Side-chain substitutions in a minibinder against a cupin domain-containing protein

The target was a cupin domain-containing protein from Telmatobacter bradus.

Target sequence: MDYTFLANLQQEFTLPEKGILSHILHKDDNVNVTLIGFAAGEELSAHSAPTPAILYFLEGAAEVQLGNDKVSALAGSFIHMPAMLPHGISAKSPVRMLLVQIKTGGH

Starting binder sequence: SEEEELYEIEVPEELANQFMMKMIDAGASVESVTPTPEGTVAFYTDDIELAEEILEALLEEAQ

In silico complex, binder last:
Amino acid sequence: MDYTFLANLQQEFTLPEKGILSHILHKDDNVNVTLIGFAAGEELSAHSAPTPAILYFLEGAAEVQLGNDKVSALAGSFIHMPAMLPHGISAKSPVRMLLVQIKTGGH
Amino acid sequence: SEEEELYEIEVPEELANQFMMKMIDAGASVESVTPTPEGTVAFYTDDIELAEEILEALLEEAQ
Repeated sequence: MDYTFLANLQQEFTLPEKGILSHILHKDDNVNVTLIGFAAGEELSAHSAPTPAILYFLEGAAEVQLGNDKVSALAGSFIHMPAMLPHGISAKSPVRMLLVQIKTGGH
Repeated sequence: SEEEELYEIEVPEELANQFMMKMIDAGASVESVTPTPEGTVAFYTDDIELAEEILEALLEEAQ
């Protein structure tokens, strides 16, 4: 039986000076887990995705569009999004964010 | 242990964020590195066919 253990996500990579970086932490049939780093000013434009997702911010400040709403996310911020909810992320500083994509309904 | 093969695809820097977003949303594994001096970003993925389809579509839209 395999598992994934990472003692400190803050140490997995250095945040980029330019662009957005993705780093795969775990993938199986049920879940994808990706660590994403934004340079300040970078953004992922609003669109919808076919799977529910969780965003968890480890550091930095971002503005996040959720449907017709916008929220300010900081270190410790947690967002659960249902499938097809329009969303976008605009980094106001360097940002480290965990993305969890749920491929099956969990119970 | 089973090896996982990752395939490399270079994406123009100006399309890199959009490419990453579409790959992630499709459920593909994608890892990126810093831009090259030539103005591209290298991505490593487990689904090269999807990556090529997404990149081709983005290049066509950029025309």

All structures and binding effects described here were predicted by computation, and none is an experimental finding.

The first step introduced Asn17Asp, Asp25Gln and Ser32Lys into the binder and was predicted to be beneficial. Asp17 hydrogen-bonded to target Ser45 instead of Glu42, while Gln25 gave up the aspartate's hydrogen bond to target His47. The backbone pairing of binder residue 32 moved from target Ser22 to Ile20. Because the whole pose shifted, no single substitution could be credited. This design became the baseline.

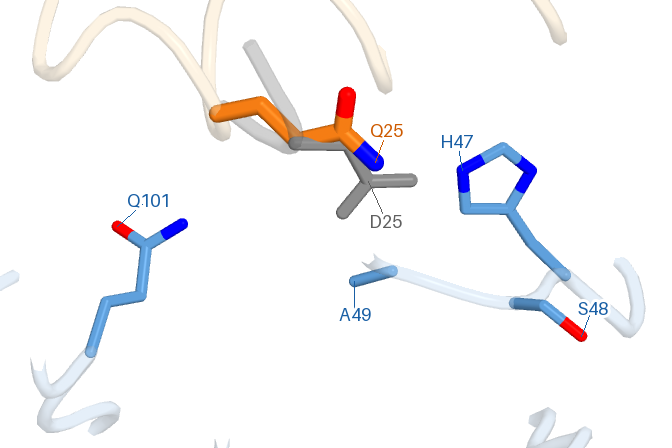
Asp25Gln near target His47, Ser48, Ala49 and Gln101, with the old side chain gray, the new one orange and target residues blue. Throughout, dashed lines are the polar contacts of just the one model drawn; the text follows the consensus of the predictions, so the two can differ.

Ile24His, Gly27Ala and Val30His together were predicted to be strongly deleterious. Binder Ile24, on the first helix, had rested against target Ser22, Ile36 and Leu44, whereas histidine only hydrogen-bonded to Ser22. Ala27 and His30 both added contacts, but these probably could not make up for the lost hydrophobic packing.

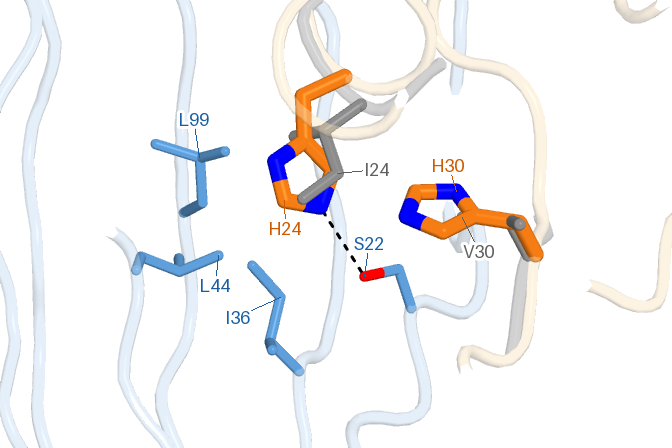
Ile24His and Val30His with target Ser22, Ile36, Leu44 and Leu99.

A variant carrying Met20Phe, Ile24Thr, Gly27Asn and Ala28Val was predicted to bind far worse. It could not be placed reliably on the target, so its contacts were unknown. Binder Met20 had lain against target Ile20 and Leu44, and a rigid ring there, beside a smaller, more polar residue 24, may have spoiled the nonpolar fit.

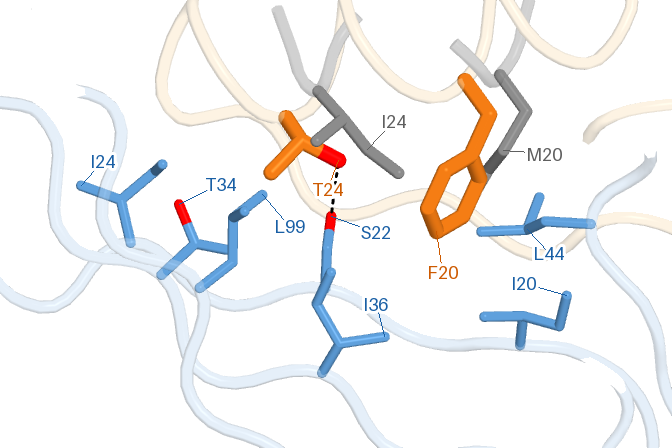
Ile24Thr and Met20Phe among target Ile20, Ser22, Ile36 and Leu44.

The next step, Met20His, Gly27Ile and Glu31Met, was predicted to be highly deleterious, and its binding mode was also uncertain. Histidine may have been a poor replacement for flexible, nonpolar methionine, or isoleucine too bulky for the binder loop beside target Lys27 and Asn32.

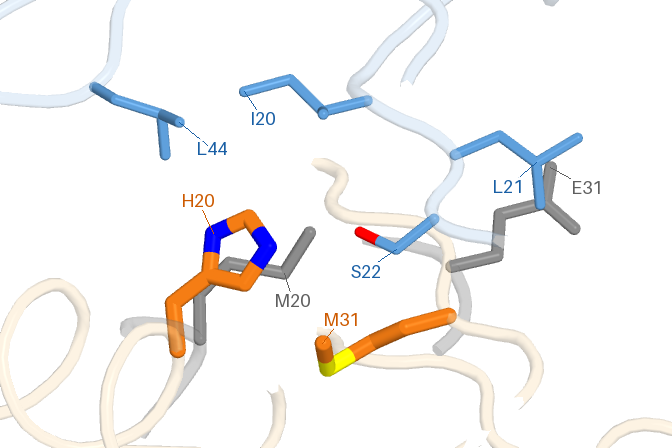
Met20His and Glu31Met near target Ile20, Leu21, Ser22 and Leu44.

With Met21Phe, Ile24Leu, Gln25Leu and Val33Ile, predicted binding was much worse. Phe21 retained methionine's contacts with target Leu44 and His47, Leu25 reached target Pro50, and Ile33 stayed off the interface. Leu24 kept target Ile36 but lost Ser22 and Leu44, which suggested that shape mattered here as well as hydrophobicity.

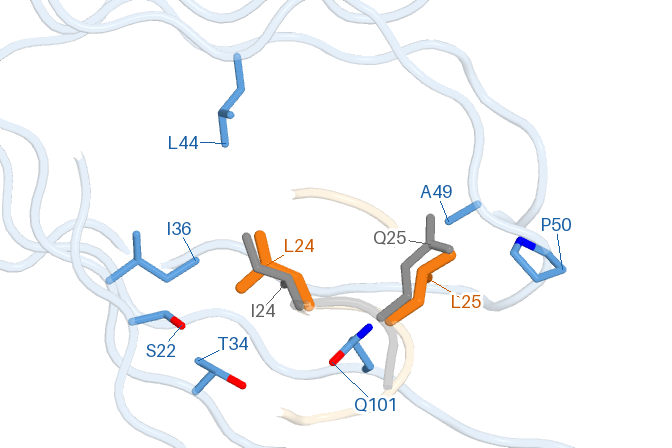
Ile24Leu and Gln25Leu with target Ile36, Leu44, Ala49 and Pro50.

Glu3Tyr, Met21Gln and Gly27Ala gave a design predicted to bind better. The amide of Gln21 hydrogen-bonded to target His47 and the Ser45 backbone, which methionine could not do. Where glycine had only grazed the target, Ala27 settled against its Lys27 and Asn32 and formed a backbone hydrogen bond to Lys27. Tyr3 made no lasting contact. Elsewhere, binder Lys32 gained a salt bridge to target Glu42. All three substitutions entered the baseline.

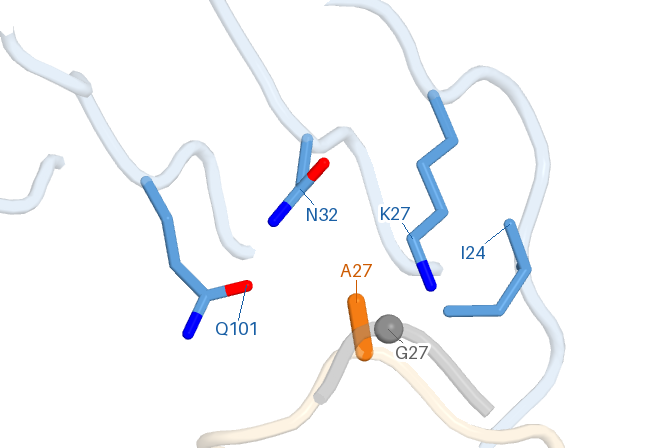
Gly27Ala beside target Ile24, Lys27, Asn32 and Gln101.

Ser29Arg, Glu31Tyr and Glu61Ala were predicted to be deleterious. Arg29 leaned on target Ile24 in place of serine's hydrogen bond to its backbone, Tyr31 hardly reached target Leu21, and residue 61 remained away from the interface. Binder Lys32 lost both its backbone pairing and its salt bridge, so the binder's second strand may have been less well seated.

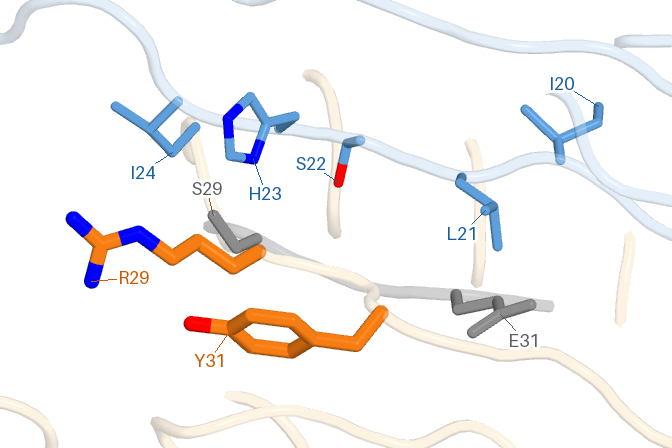
Ser29Arg and Glu31Tyr along target residues Ile20 to Ile24.

Combining Asp17Glu, Gln25Arg and Glu31Pro was predicted to be severely deleterious and left no dependable model of the complex. Proline lacks an amide hydrogen and may have distorted the binder strand that paired with the target, although the helix substitutions could also have contributed.

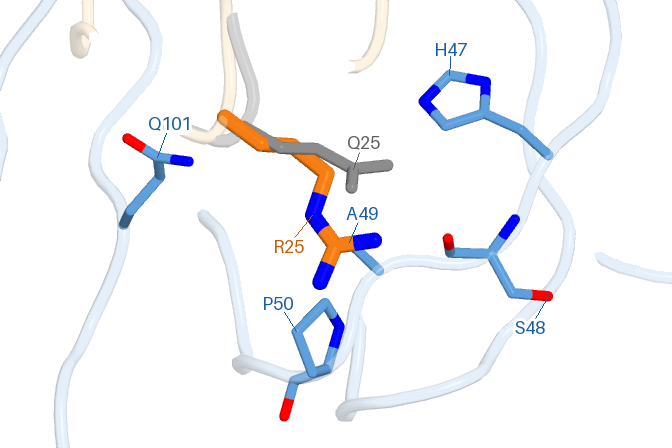
Gln25Arg laid onto the earlier design's pose, near target His47, Ala49, Pro50 and Gln101.

The design with Glu31Tyr, Lys32Val and Val33Tyr was predicted to bind much worse. Tyr31 met target Pro16, Leu21 and the Lys18 backbone, while Tyr33 found no stable partner. Val32 preserved the pairing with target Ile20 but could not form a salt bridge, and binder Thr34 lost its contacts. These losses may have outweighed the gains at residue 31.

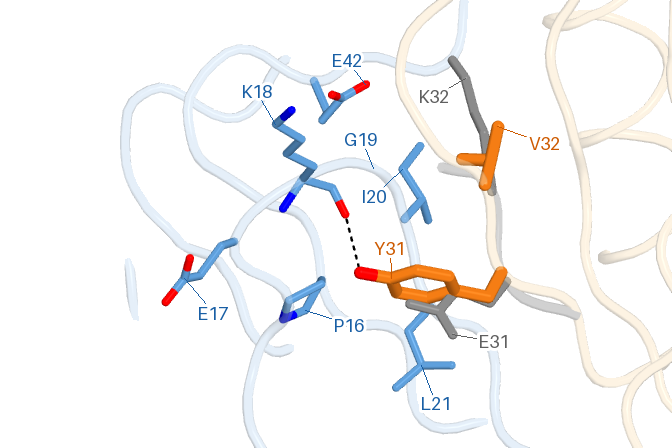
Lys32Val and Glu31Tyr with target Pro16, Lys18, Ile20, Leu21 and Glu42.

Tyr7Ala with Ala26Glu was predicted to be neutral, and the baseline stood. Binder residue 7 lay off the interface, and residue 26 bonded to target Lys27 through its backbone, which either side chain allowed.

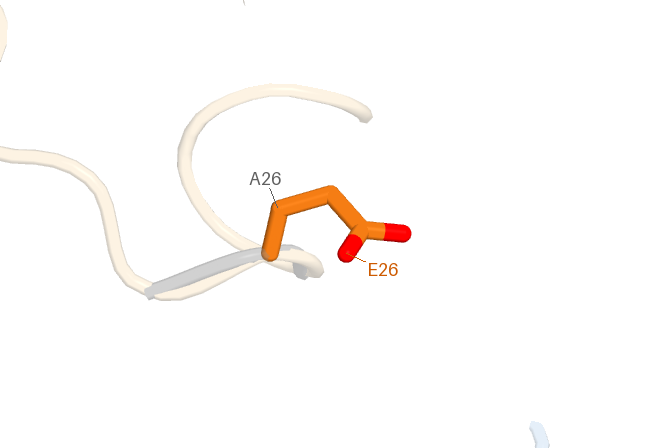
Ala26Glu, with no target residue close enough to be drawn.

For Asp17Pro, Ala28Leu and Glu31Phe, the predicted effect was strongly deleterious. Phe31 spread over target Pro16, Ile20 and Leu21, but Leu28 made no persistent contact and Pro17 forfeited the hydrogen bonds to target Ser45. Proline may also have strained the binder helix.

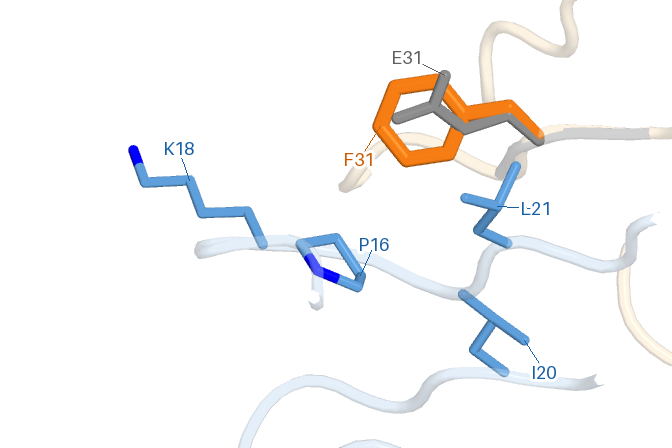
Glu31Phe near target Pro16, Lys18, Ile20 and Leu21.

Asp17Glu, Gln25Asn and Lys32Leu were predicted to make binding far worse. Glu17 still hydrogen-bonded to target Ser45, and Asn25 kept the backbone bond to target Gln101. Likelier causes were Leu32, which lost lysine's side-chain contacts with target Ile20 and Glu42, and the withdrawal of binder Ile24 from target Leu44.

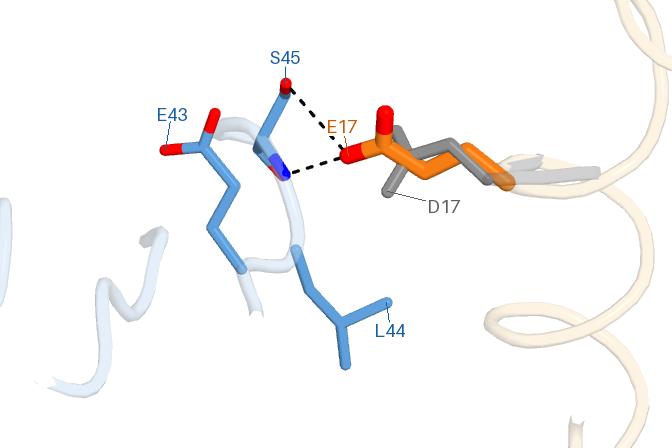
Asp17Glu beside target Glu43, Leu44 and Ser45.

Another step, Gln21Ser, Ile24Leu and Lys32Thr, was predicted to be very deleterious. Ser21 appeared too short to maintain the hydrogen bonds to target Ser45 and His47. Leu24 again missed target Leu44, and Thr32 retained only the backbone pairing, so all three positions lost contacts.

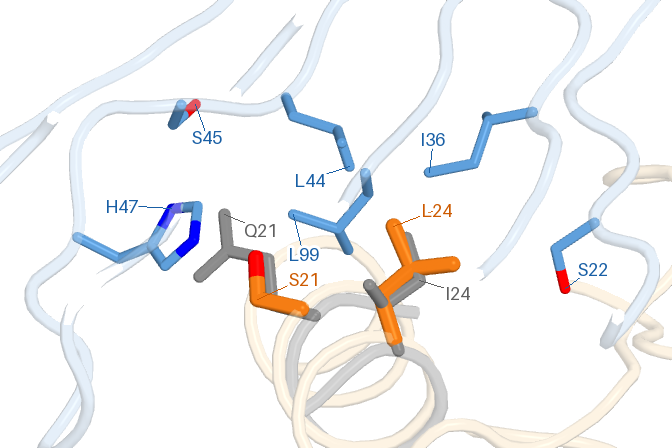
Ile24Leu and Gln21Ser with target Ile36, Leu44, Ser45 and His47.

Asp17Asn, Gln21Glu and Ala27Gly produced a binder predicted to bind worse. Although the first two preserved side-chain size, both lost their hydrogen bonds to the target, suggesting that the placement of acid and amide mattered. Gly27 gave up alanine's snug fit against target Lys27 and Asn32.

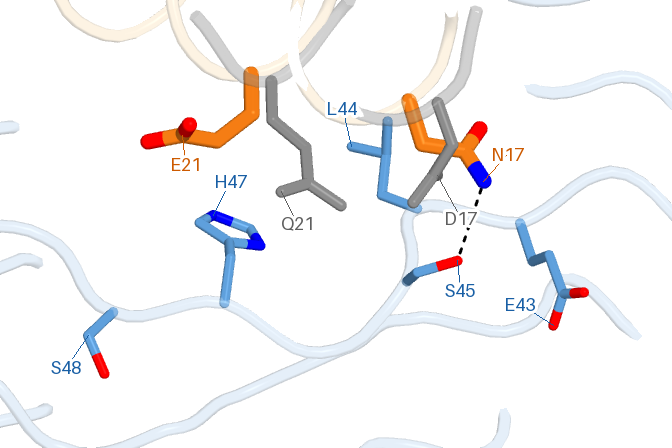
Gln21Glu and Asp17Asn along target residues Glu43 to Ser48.

Predicted binding was far worse after Asp17Gly, Ser29Gly and Glu31Asn. Asn31 still touched target Leu21, but the glycines lost the hydrogen bonds to target Ser45 and the backbone of target Ile24. Their flexibility may also have loosened the binder's helix and loop.

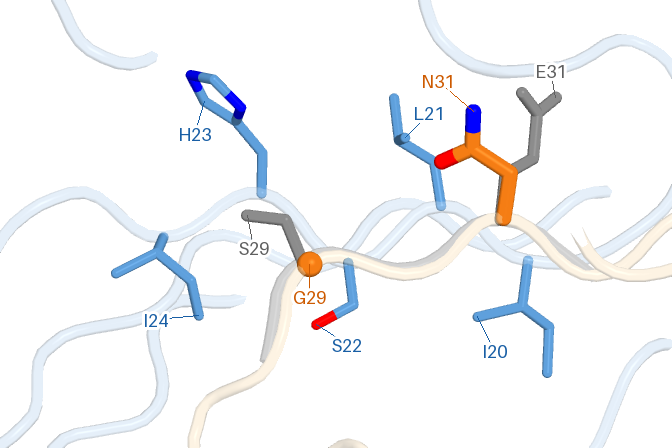
Glu31Asn and Ser29Gly along target residues Ile20 to Ile24.

Ala28Val and Thr34Gly were predicted to be beneficial and were carried into the baseline. The contacts did not explain this result. Val28, like alanine, only brushed target Ser22 and Ile24, and Gly34 abandoned threonine's contacts with target Lys18, Gly19 and Glu42. Those contacts thus appeared dispensable, despite having vanished in several poorer variants.

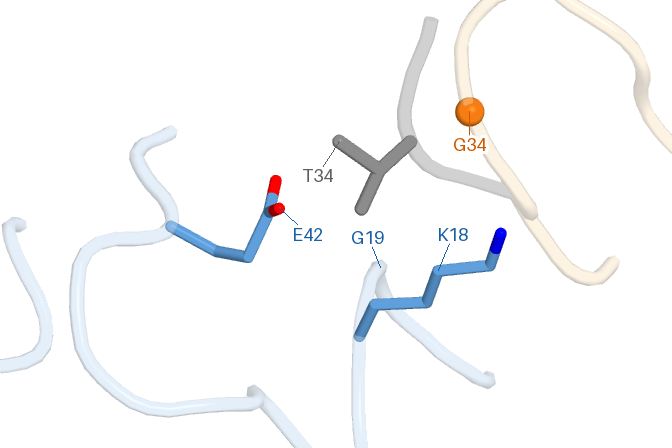
Thr34Gly near target Lys18, Gly19 and Glu42.

The variant with Glu5Leu, Leu6Pro, Ser29Arg and Glu31Tyr was predicted to bind better and became the baseline. Tyr31 covered target Pro16, Gly19, Ile20 and Leu21 and hydrogen-bonded to the Lys18 backbone, while Arg29 lay against target Ile24. Leu5 and Pro6 made little or no contact, but nearby binder Tyr3 now engaged target Thr14, Pro16 and Leu21. The salt bridge of binder Lys32 was lost. Since Arg29 and Tyr31 had earlier appeared in a poorer design, their value probably depended on context, perhaps on an amino terminus that let both tyrosines share this largely nonpolar patch.

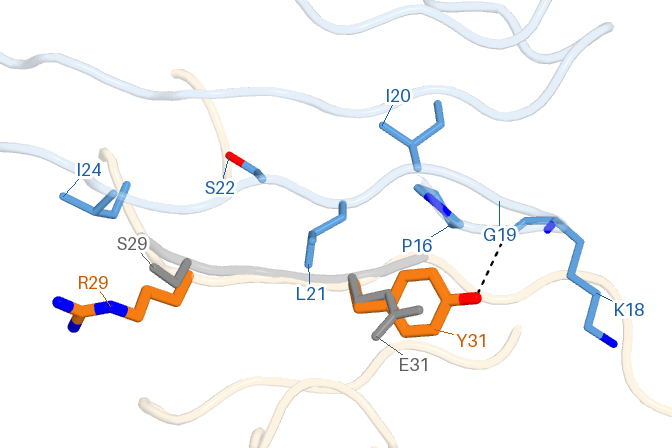
Glu31Tyr and Ser29Arg with target Pro16, Lys18, Ile20, Leu21 and Ile24.

Ile24Asn with Lys32Arg was predicted to be strongly deleterious. Arg32 kept the pairing with target Ile20, but Asn24 traded packing against target Ile36 and Leu44 for polar bonds to Ser22 and Gln101. Binder residues 17, 25 and 27 also lost contacts, consistent with a helix deprived of a hydrophobic anchor.

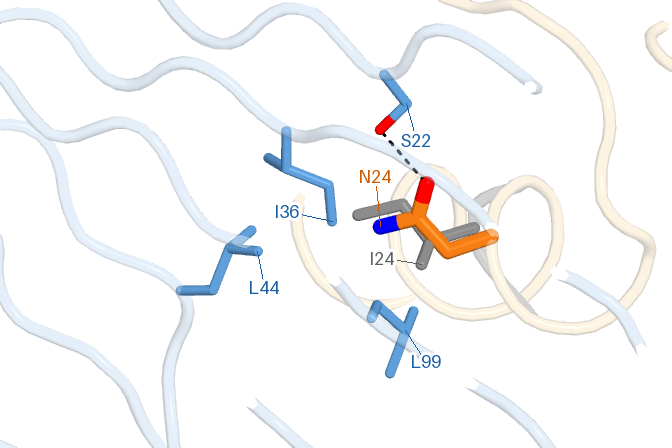
Ile24Asn facing target Ser22, Ile36, Leu44 and Leu99.

The best design was therefore the baseline reached with Glu5Leu, Leu6Pro, Ser29Arg and Glu31Tyr. It had a confidently modelled interface and was predicted to bind far better than the starting binder.

Final binder sequence: SEYELPYEIEVPEELADQFMQKMIQAAVRVYKVGPTPEGTVAFYTDDIELAEEILEALLEEAQ

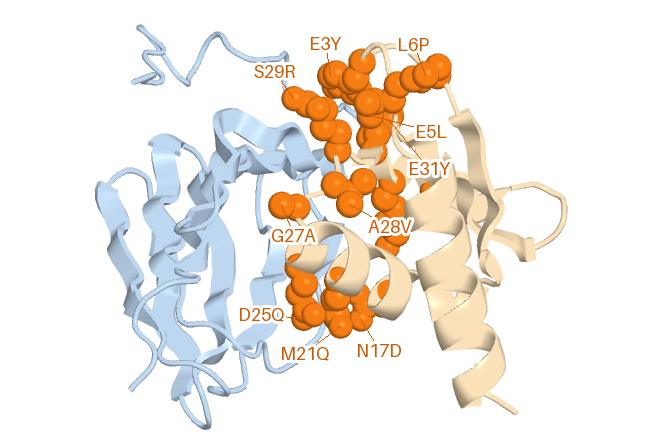
The whole final complex, with the target pale blue, the binder pale orange and side chains that differ from the start as orange spheres.

Overall, the predictions favored a binder helix with Met20 and Ile24 against the nonpolar surface of target Ile20, Ile36 and Leu44, flanked by Asp17 and Gln21 as polar partners for target Ser45 and His47. They favored a small alanine at binder position 27, next to target Lys27 and Asn32, and a strand pairing through Val30 and Lys32 with the backbone of target Ser22 and Ile20. Tyrosines at binder positions 3 and 31 suited target Pro16 and Leu21, though the ring at 31 accompanied a gain only once residues 5, 6, 28 and 34 had also changed. Binder positions 7 and 26 tolerated substitution, and residue 34 needed no side chain.

The predictions disfavored polar residues or even leucine at binder position 24, rings at 20, larger residues at 27, proline in the contacting helix or strand, and replacement of Asp17 or Lys32. Because substitutions were always tested in groups, these preferences remained inferences rather than isolated effects.